Nanobody design against UPF0235 protein DRP63_05390

The binder covered a surface formed mainly by the N-terminal stretch of the target and a helix near its C-terminus, a mixture of exposed backbone, hydrophobic side chains and charged residues. The target was UPF0235 protein DRP63_05390 from a Planctomycetota bacterium, possibly a single domain of it.

Target sequence: MVEIERTSDGAAIVPLLVRAGSRKTRVVGEKNGRLLVEVREKAEGERANNALIRLLAKTFRLPEDGVRIVNGLHSKRKRVLIRLAPTSVAEMLTDLIGQRE

Starting nanobody: QVQLVESGGGLVRPGGSLRLSCAASGSKYRFYSMGWYRQAPGKQRELVARIYGNVVTEYADSVKGRFTISRDNAKNAVYLQMNSLKPEDTAVYYCNAEQKLGGWISYWGQGTQVTVSS

The two are predicted to dock like this:
């Protein structure tokens, strides 16, 4: 399951697993406790990170400055800050990546 | 009528472990989320851990790495494994469940006492 963290100022941190160089840019689901995200851009330079930020900002309906990679800039395993209440992020992720009964 | 029943509380020494359980009765529908809150004397009720469907978990910073929330959808139950207990964990622990049925409906258990004696 995706374990979200709370910041002291009321934002959420989401653990990600990023697949760069994929056929599509999309949120896929959960893998090994991380939100699995695919981006088309290669894992070189800042292109994949910028695509990730744009995707997540769109997903959470935020401007891009509401999304920040706080750990793992050069790793497929990243921690990303989302400037929304953690409960709101949890609900949006639950609705997005498949709630079953 | 939905009823939440907590169990597994008690007295334990620092460094010990407890497992809390909460079973729901009176609902054939699966809850959107279930969680644990705690209230120590003279303090406000605070989130301990919450699980959303089978996909997202949330923990208070003070319990991260020591407590594990889990869920049994078949039993409509939620569990809290509490390891490395500290005197600061002493509180009444409350089970909470939420349903999304046209609007949010929240249910609370009566609470179970956890006491960690130094």
């Amino acid at each position: 399951m995706v374990e979200i963290e709370r910041t002291s100022d009321g934002a959420a941190i989401v653990p990600l697993l990023v697949r760069a160089g994929s056929r599509k840019t999309r949120v896929v689901g959960e893998k090994n406790g991380r939100l699995l995200v695919e981006v088309r851009e290669k894992a070189e330079g800042e292109r994949a990170n910028n695509a990730l930020i744009r995707l997540l900002a769109k997903t959470f309906r935020l401007p891009e400055d509401g999304v920040r990679i706080v750990n793992g800039l050069h790793s497929k395993r990243k921690r990303v800050l989302i400037r929304l209440a953690p409960t709101s992020v949890a609900e949006m992720l639950t609705d997005l990546i498949g709630q079953r009964e | 009528q939905v009823q939440l029943v907590e169990s597994g509380g008690g007295l334990v020494r620092p460094g010990g472990s407890l497992r809390l359980s909460c079973a729901a009765s009176g609902s054939k529908y699966r809850f959107y989320s279930m969680g644990w809150y705690r209230q120590a004397p003279g303090k406000q009720r605070e989130l301990v851990a919450r699980i959303y469907g089978n996909v997202v978990t949330e923990y208070a910073d003070s319990v991260k790495g020591r407590f594990t929330i889990s869920r049994d959808n078949a039993k409509n139950a939620v569990y809290l494994q509490m390891n490395s207990l500290k005197p600061e964990d002493t509180a009444v622990y409350y089970c909470n469940a939420e349903q999304k049925l046209g609007g949010w409906i929240s249910y609370w258990g009566q609470g179970t006492q956890v006491t960690v004696s130094s």

All structures were predictions, and every effect on binding was computed from them rather than measured. Residues are numbered sequentially along each chain, without an antibody numbering scheme. Each variant carried one binder mutation and was compared with the parent, the best design up to that point.

1. Val55Thr, in CDR2, was predicted to be very harmful. The valine had made a backbone hydrogen bond with target Val2 and rested against Thr94 and Ile97, whereas the variant had no reliable docked position. Threonine is similar in shape but replaces a methyl with a hydroxyl, which probably suited this partly hydrophobic spot poorly.

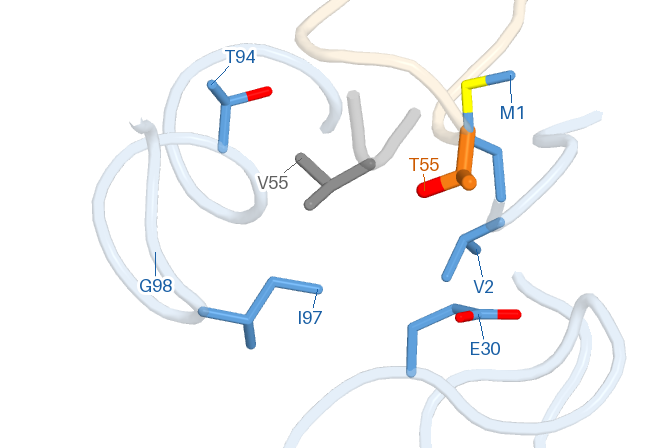
Val55Thr laid onto the parent's pose near target Val2, Thr94 and Ile97, with the old side chain gray, the new one orange and target residues blue. Throughout, dashed lines are the polar contacts of just the one model drawn; the description keeps to bonds found in a majority of the models.

2. With Arg30Tyr, in CDR1, predicted affinity fell sharply. The arginine had lain against the target's last residue, Glu101, and hydrogen-bonded to its backbone. No dependable complex emerged with tyrosine, perhaps because an acidic chain end favors a flexible, positive partner.

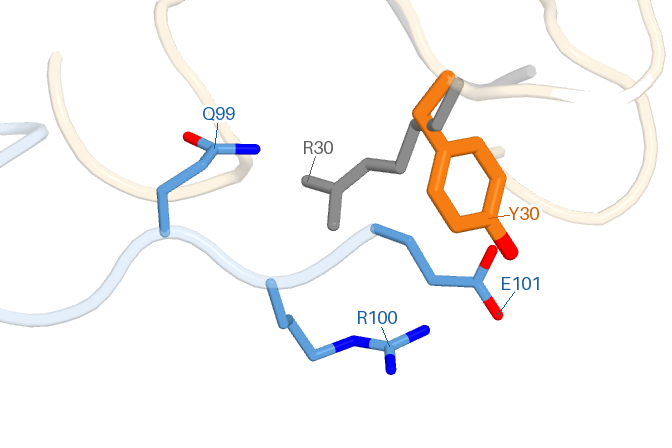
Arg30Tyr laid onto the parent's pose near target Gln99, Arg100 and Glu101.

3. Tyr52Glu, in CDR2, brought a large fall in predicted affinity. The tyrosine had covered Ala90, Glu91 and Thr94 on the target helix, and the variant could not be placed with confidence. Losing the ring and putting a negative charge beside Glu91 could both have contributed.

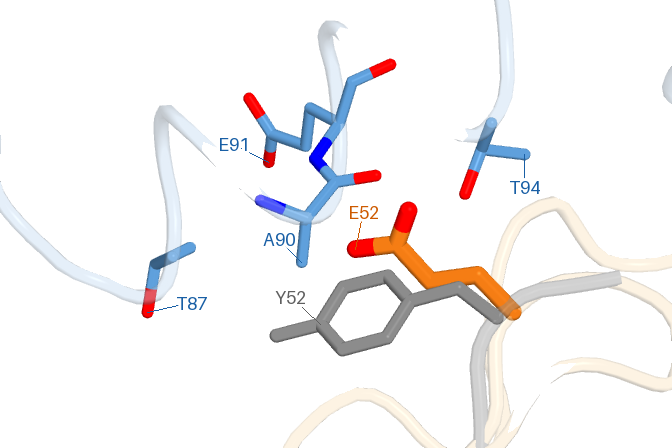
Tyr52Glu laid onto the parent's pose near target Ala90, Glu91 and Thr94.

4. Tyr32Asp, in CDR1, was predicted to be strongly harmful. The tyrosine had hydrogen-bonded to target Asp95 and the backbone of Glu91 while leaning on Glu91 and Thr94. The variant's binding mode was uncertain. Aspartate was probably too short to make those bonds and would have faced two acidic residues.

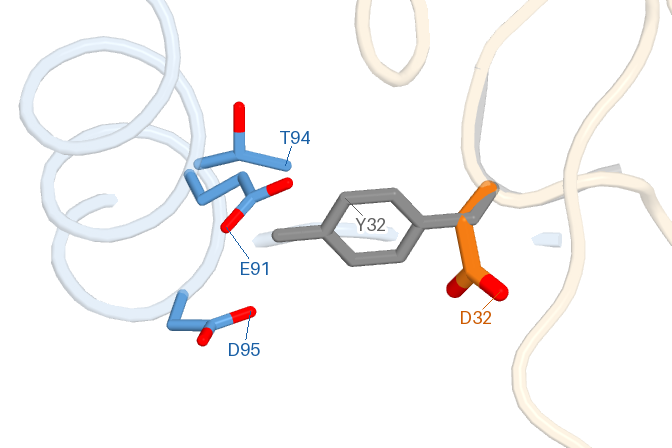
Tyr32Asp laid onto the parent's pose near target Glu91, Thr94 and Asp95.

5. Val56Ile, in CDR2, was predicted to be helpful and became the parent. Isoleucine kept the valine's contacts with target Ile4 and Ala90 and also reached Val2 and Leu93, suggesting that the extra carbon filled spare hydrophobic space between the N-terminal stretch and the helix. Elsewhere, binder Tyr32 settled against Asp95, Val55 exchanged Thr94 for target Glu30, and Glu58 gained a hydrogen bond to Thr87. Binder Arg30 and Glu58 lost their packing against Glu101 and Arg6, respectively.

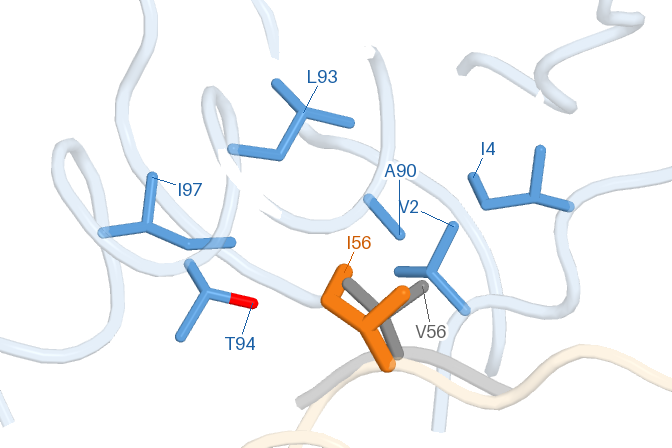
Val56Ile among target Val2, Ile4, Ala90 and Leu93.

6. Predicted affinity dropped steeply with Trp104Arg, in CDR3. The tryptophan had only grazed target Glu91, yet the variant yielded no trustworthy complex. Arginine would seem a natural partner for glutamate, and the contacts did not explain the loss.

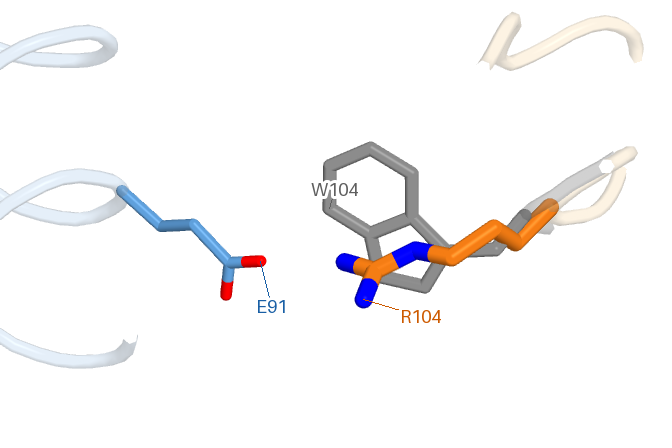
Trp104Arg laid onto the parent's pose beside target Glu91.

7. Tyr52Phe was predicted to be very harmful. Only the hydroxyl was removed from the ring lying over target Ala90, Glu91 and Thr94, but the docking became unreliable. No hydrogen bond had been seen for that hydroxyl, so the cause was unclear.

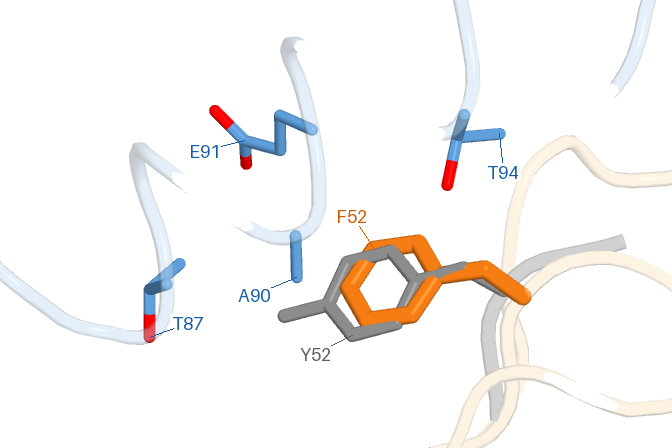
Tyr52Phe laid onto the parent's pose near target Ala90, Glu91 and Thr94.

8. For Trp104Asp, predicted affinity fell a long way. A marginal contact with target Glu91 gave way to an uncertain complex. Charge repulsion was plausible, but arginine had fared badly too, so losing the tryptophan may itself have mattered in this parent.

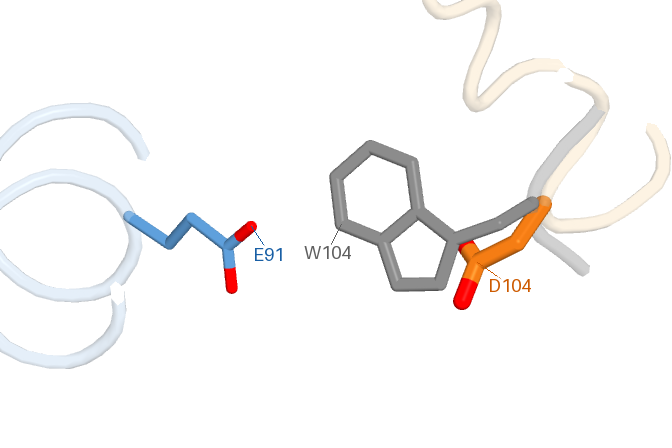
Trp104Asp laid onto the parent's pose beside target Glu91.

9. Trp104Lys was predicted to be severely harmful. Lysine might have turned the light touch on target Glu91 into a salt bridge, but no credible binding mode was found. This parent had tolerated neither charge in place of the tryptophan, for reasons the contacts did not reveal.

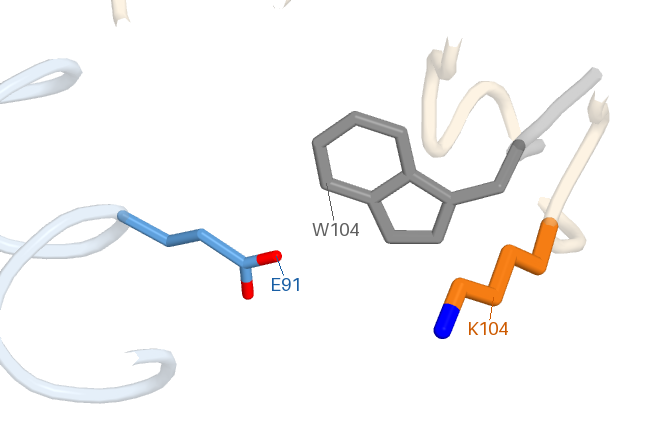
Trp104Lys laid onto the parent's pose beside target Glu91.

10. With Glu58Ile, in CDR2, predicted affinity rose, and the mutation was carried forward alongside Ile56. The glutamate had formed a salt bridge with target Arg6 and a hydrogen bond with Thr87. Isoleucine gave up both and sat against Pro86 and Thr87, while binder Ile56 lost touch with Val2. Nonpolar cover on this end of the helix was apparently worth more than the polar bonds, which would have competed with water.

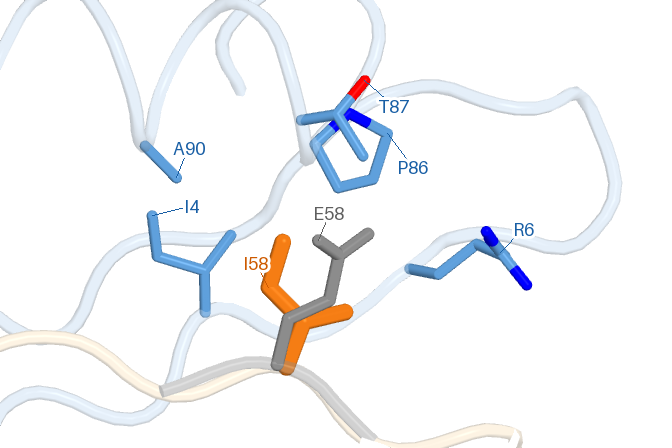
Glu58Ile near target Arg6, Pro86 and Thr87.

11. Ile56Tyr was predicted to be highly harmful. The isoleucine had nestled among target Ile4, Ala90 and Leu93, and the tyrosine variant had no convincing fit. A site that accepted valine and preferred isoleucine was probably too tight for an aromatic ring.

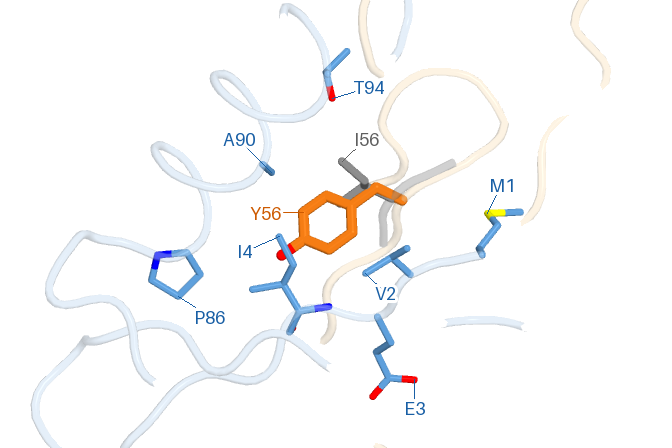
Ile56Tyr laid onto the parent's pose near target Val2, Ile4, Ala90 and Thr94.

12. Tyr52Gly lowered predicted affinity greatly. Glycine left no side chain to cover target Ala90, Glu91 and Thr94, and the complex could not be modelled reliably. The lost surface was a likely cause, and a more flexible CDR2 may have added to it.

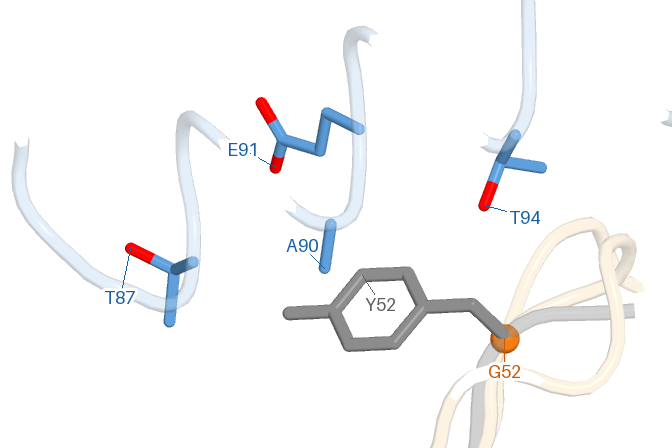
Tyr52Gly laid onto the parent's pose near target Ala90, Glu91 and Thr94.

13. Tyr52Phe, now on the parent containing Ile58, was predicted to be harmless, with no clear gain, and tyrosine was retained. Phenylalanine kept the contacts with target Ala90 and Glu91 and touched Thr87 instead of Thr94. The hydroxyl was therefore dispensable here, unlike in variant 7. Ile58 may have steadied the interface enough to absorb the change.

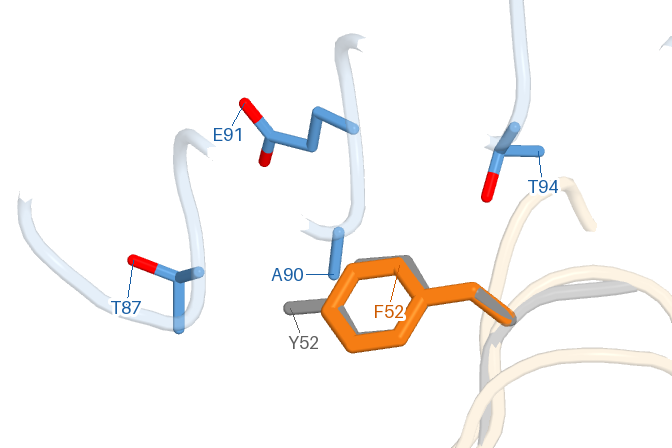
Tyr52Phe near target Thr87, Ala90, Glu91 and Thr94.

14. Trp104Arg, repeated on this parent, was predicted to be helpful and was kept along with Ile56 and Ile58. Where tryptophan had rested against target Glu91, arginine formed a salt bridge, the likely source of the gain. The parent in variant 6 had differed only at position 58, which suggested that this charge pair paid off only once CDR2 was better anchored.

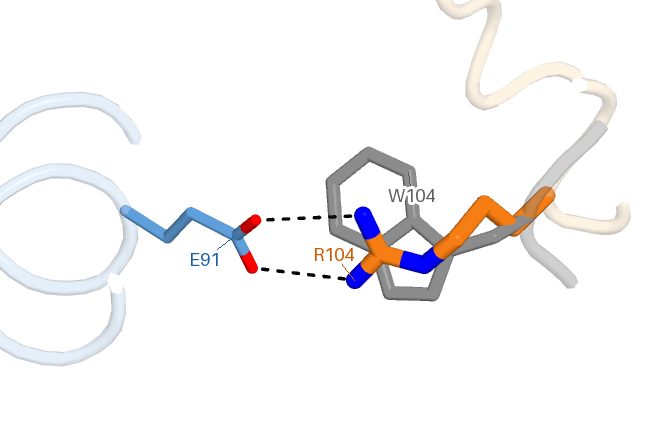
Trp104Arg beside target Glu91.

15. Ile58Tyr left predicted affinity about level, so isoleucine stayed. Tyrosine kept the contact with target Pro86 and traded Thr87 for Arg6, while binder Ile56 picked up Thr94. Position 58 seemed roomier than position 56, with either an aliphatic or an aromatic side chain able to cover the proline.

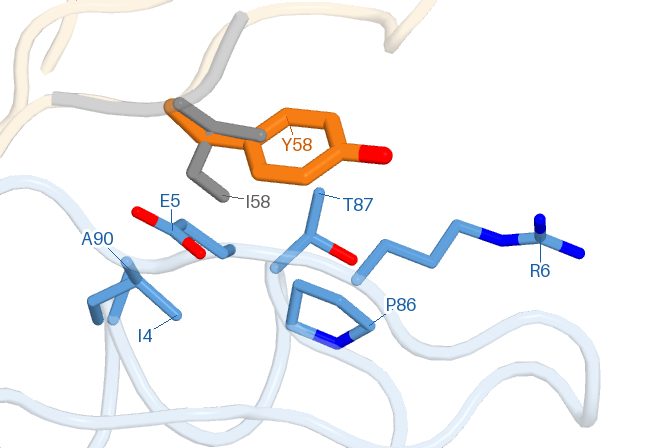
Ile58Tyr near target Arg6, Pro86 and Thr87.

16. Tyr52Val was predicted to be very harmful. Valine still touched target Ala90 and Glu91 but no longer reached Thr94, and binder Tyr32 lost its hydrogen bond to the Glu91 backbone and all contact with Asp95. New contacts from binder Leu47 to Arg6, Ile58 to Ala90 and the Tyr59 backbone to Ile4 did not compensate. Since phenylalanine had also given up Thr94 at no evident cost, the ring's more important role may have been to hold Tyr32 in place against the helix.

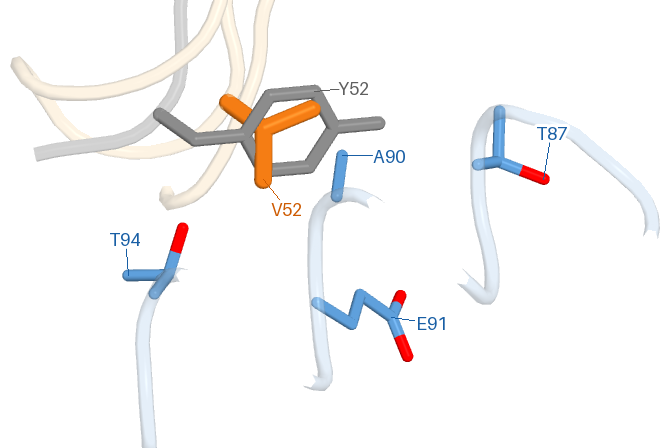
Tyr52Val near target Ala90, Glu91 and Thr94.

17. Arg104Lys was predicted to be harmless but no improvement, and the parent kept its arginine. Lysine made the same salt bridge with target Glu91. In contrast to variant 9, it was well tolerated, suggesting that either long, positive side chain served once Ile58 was present.

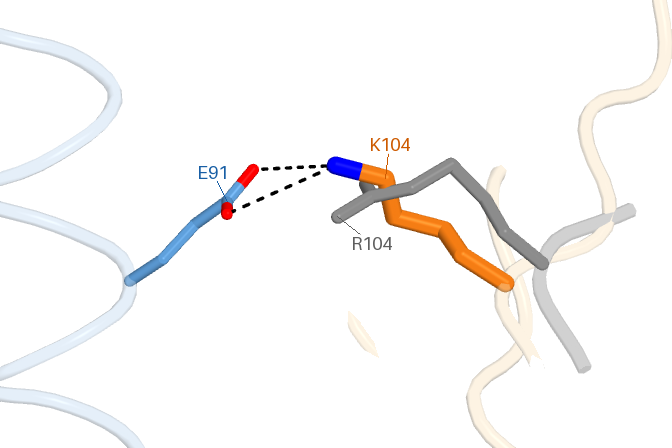
Arg104Lys beside target Glu91.

The best design was variant 14, combining Val56Ile, Glu58Ile and Trp104Arg. Its predicted binding was far better than that of the starting nanobody, and its interface was modelled with confidence.

Final nanobody: QVQLVESGGGLVRPGGSLRLSCAASGSKYRFYSMGWYRQAPGKQRELVARIYGNVITIYADSVKGRFTISRDNAKNAVYLQMNSLKPEDTAVYYCNAEQKLGGRISYWGQGTQVTVSS

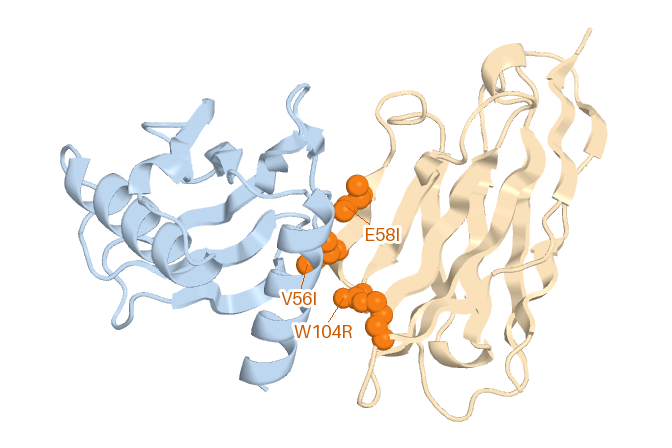
The whole final complex, with the target pale blue, the binder pale orange and the side chains that differ from the start shown as orange spheres.

The predictions favored a binder that held the target's N-terminal stretch and helix together. Along the stretch, binder Val55 and Thr57 made backbone hydrogen bonds to Val2, and Thr57 also to Ile4. Binder Ile51 and Tyr59 lay against Met1 and Glu3, and framework Lys64 paired with Glu3 and Glu5. Toward the helix, the preferred side chains were isoleucine at 56, against target Ile4, Ala90 and Leu93, and isoleucine or tyrosine at 58, over Pro86.

On the helix itself, the predictions favored an aromatic ring at binder position 52, with tyrosine the safer choice, and Tyr32 for its hydrogen bonds to target Glu91 and Asp95. Arginine or lysine at 104 complemented Glu91, but only with Ile58 already present, so a mutation rejected on one parent could merit another try on a stronger one. Binder Glu98 remained close to the like charge of Glu91, and no variant tested it.

The predictions argued against acidic residues facing Glu91 and Asp95, small side chains at 52, a bulky ring at 56 and threonine at 55. Tyrosine at 30 was also disfavored in the starting design, although Arg30 was no longer part of the final interface.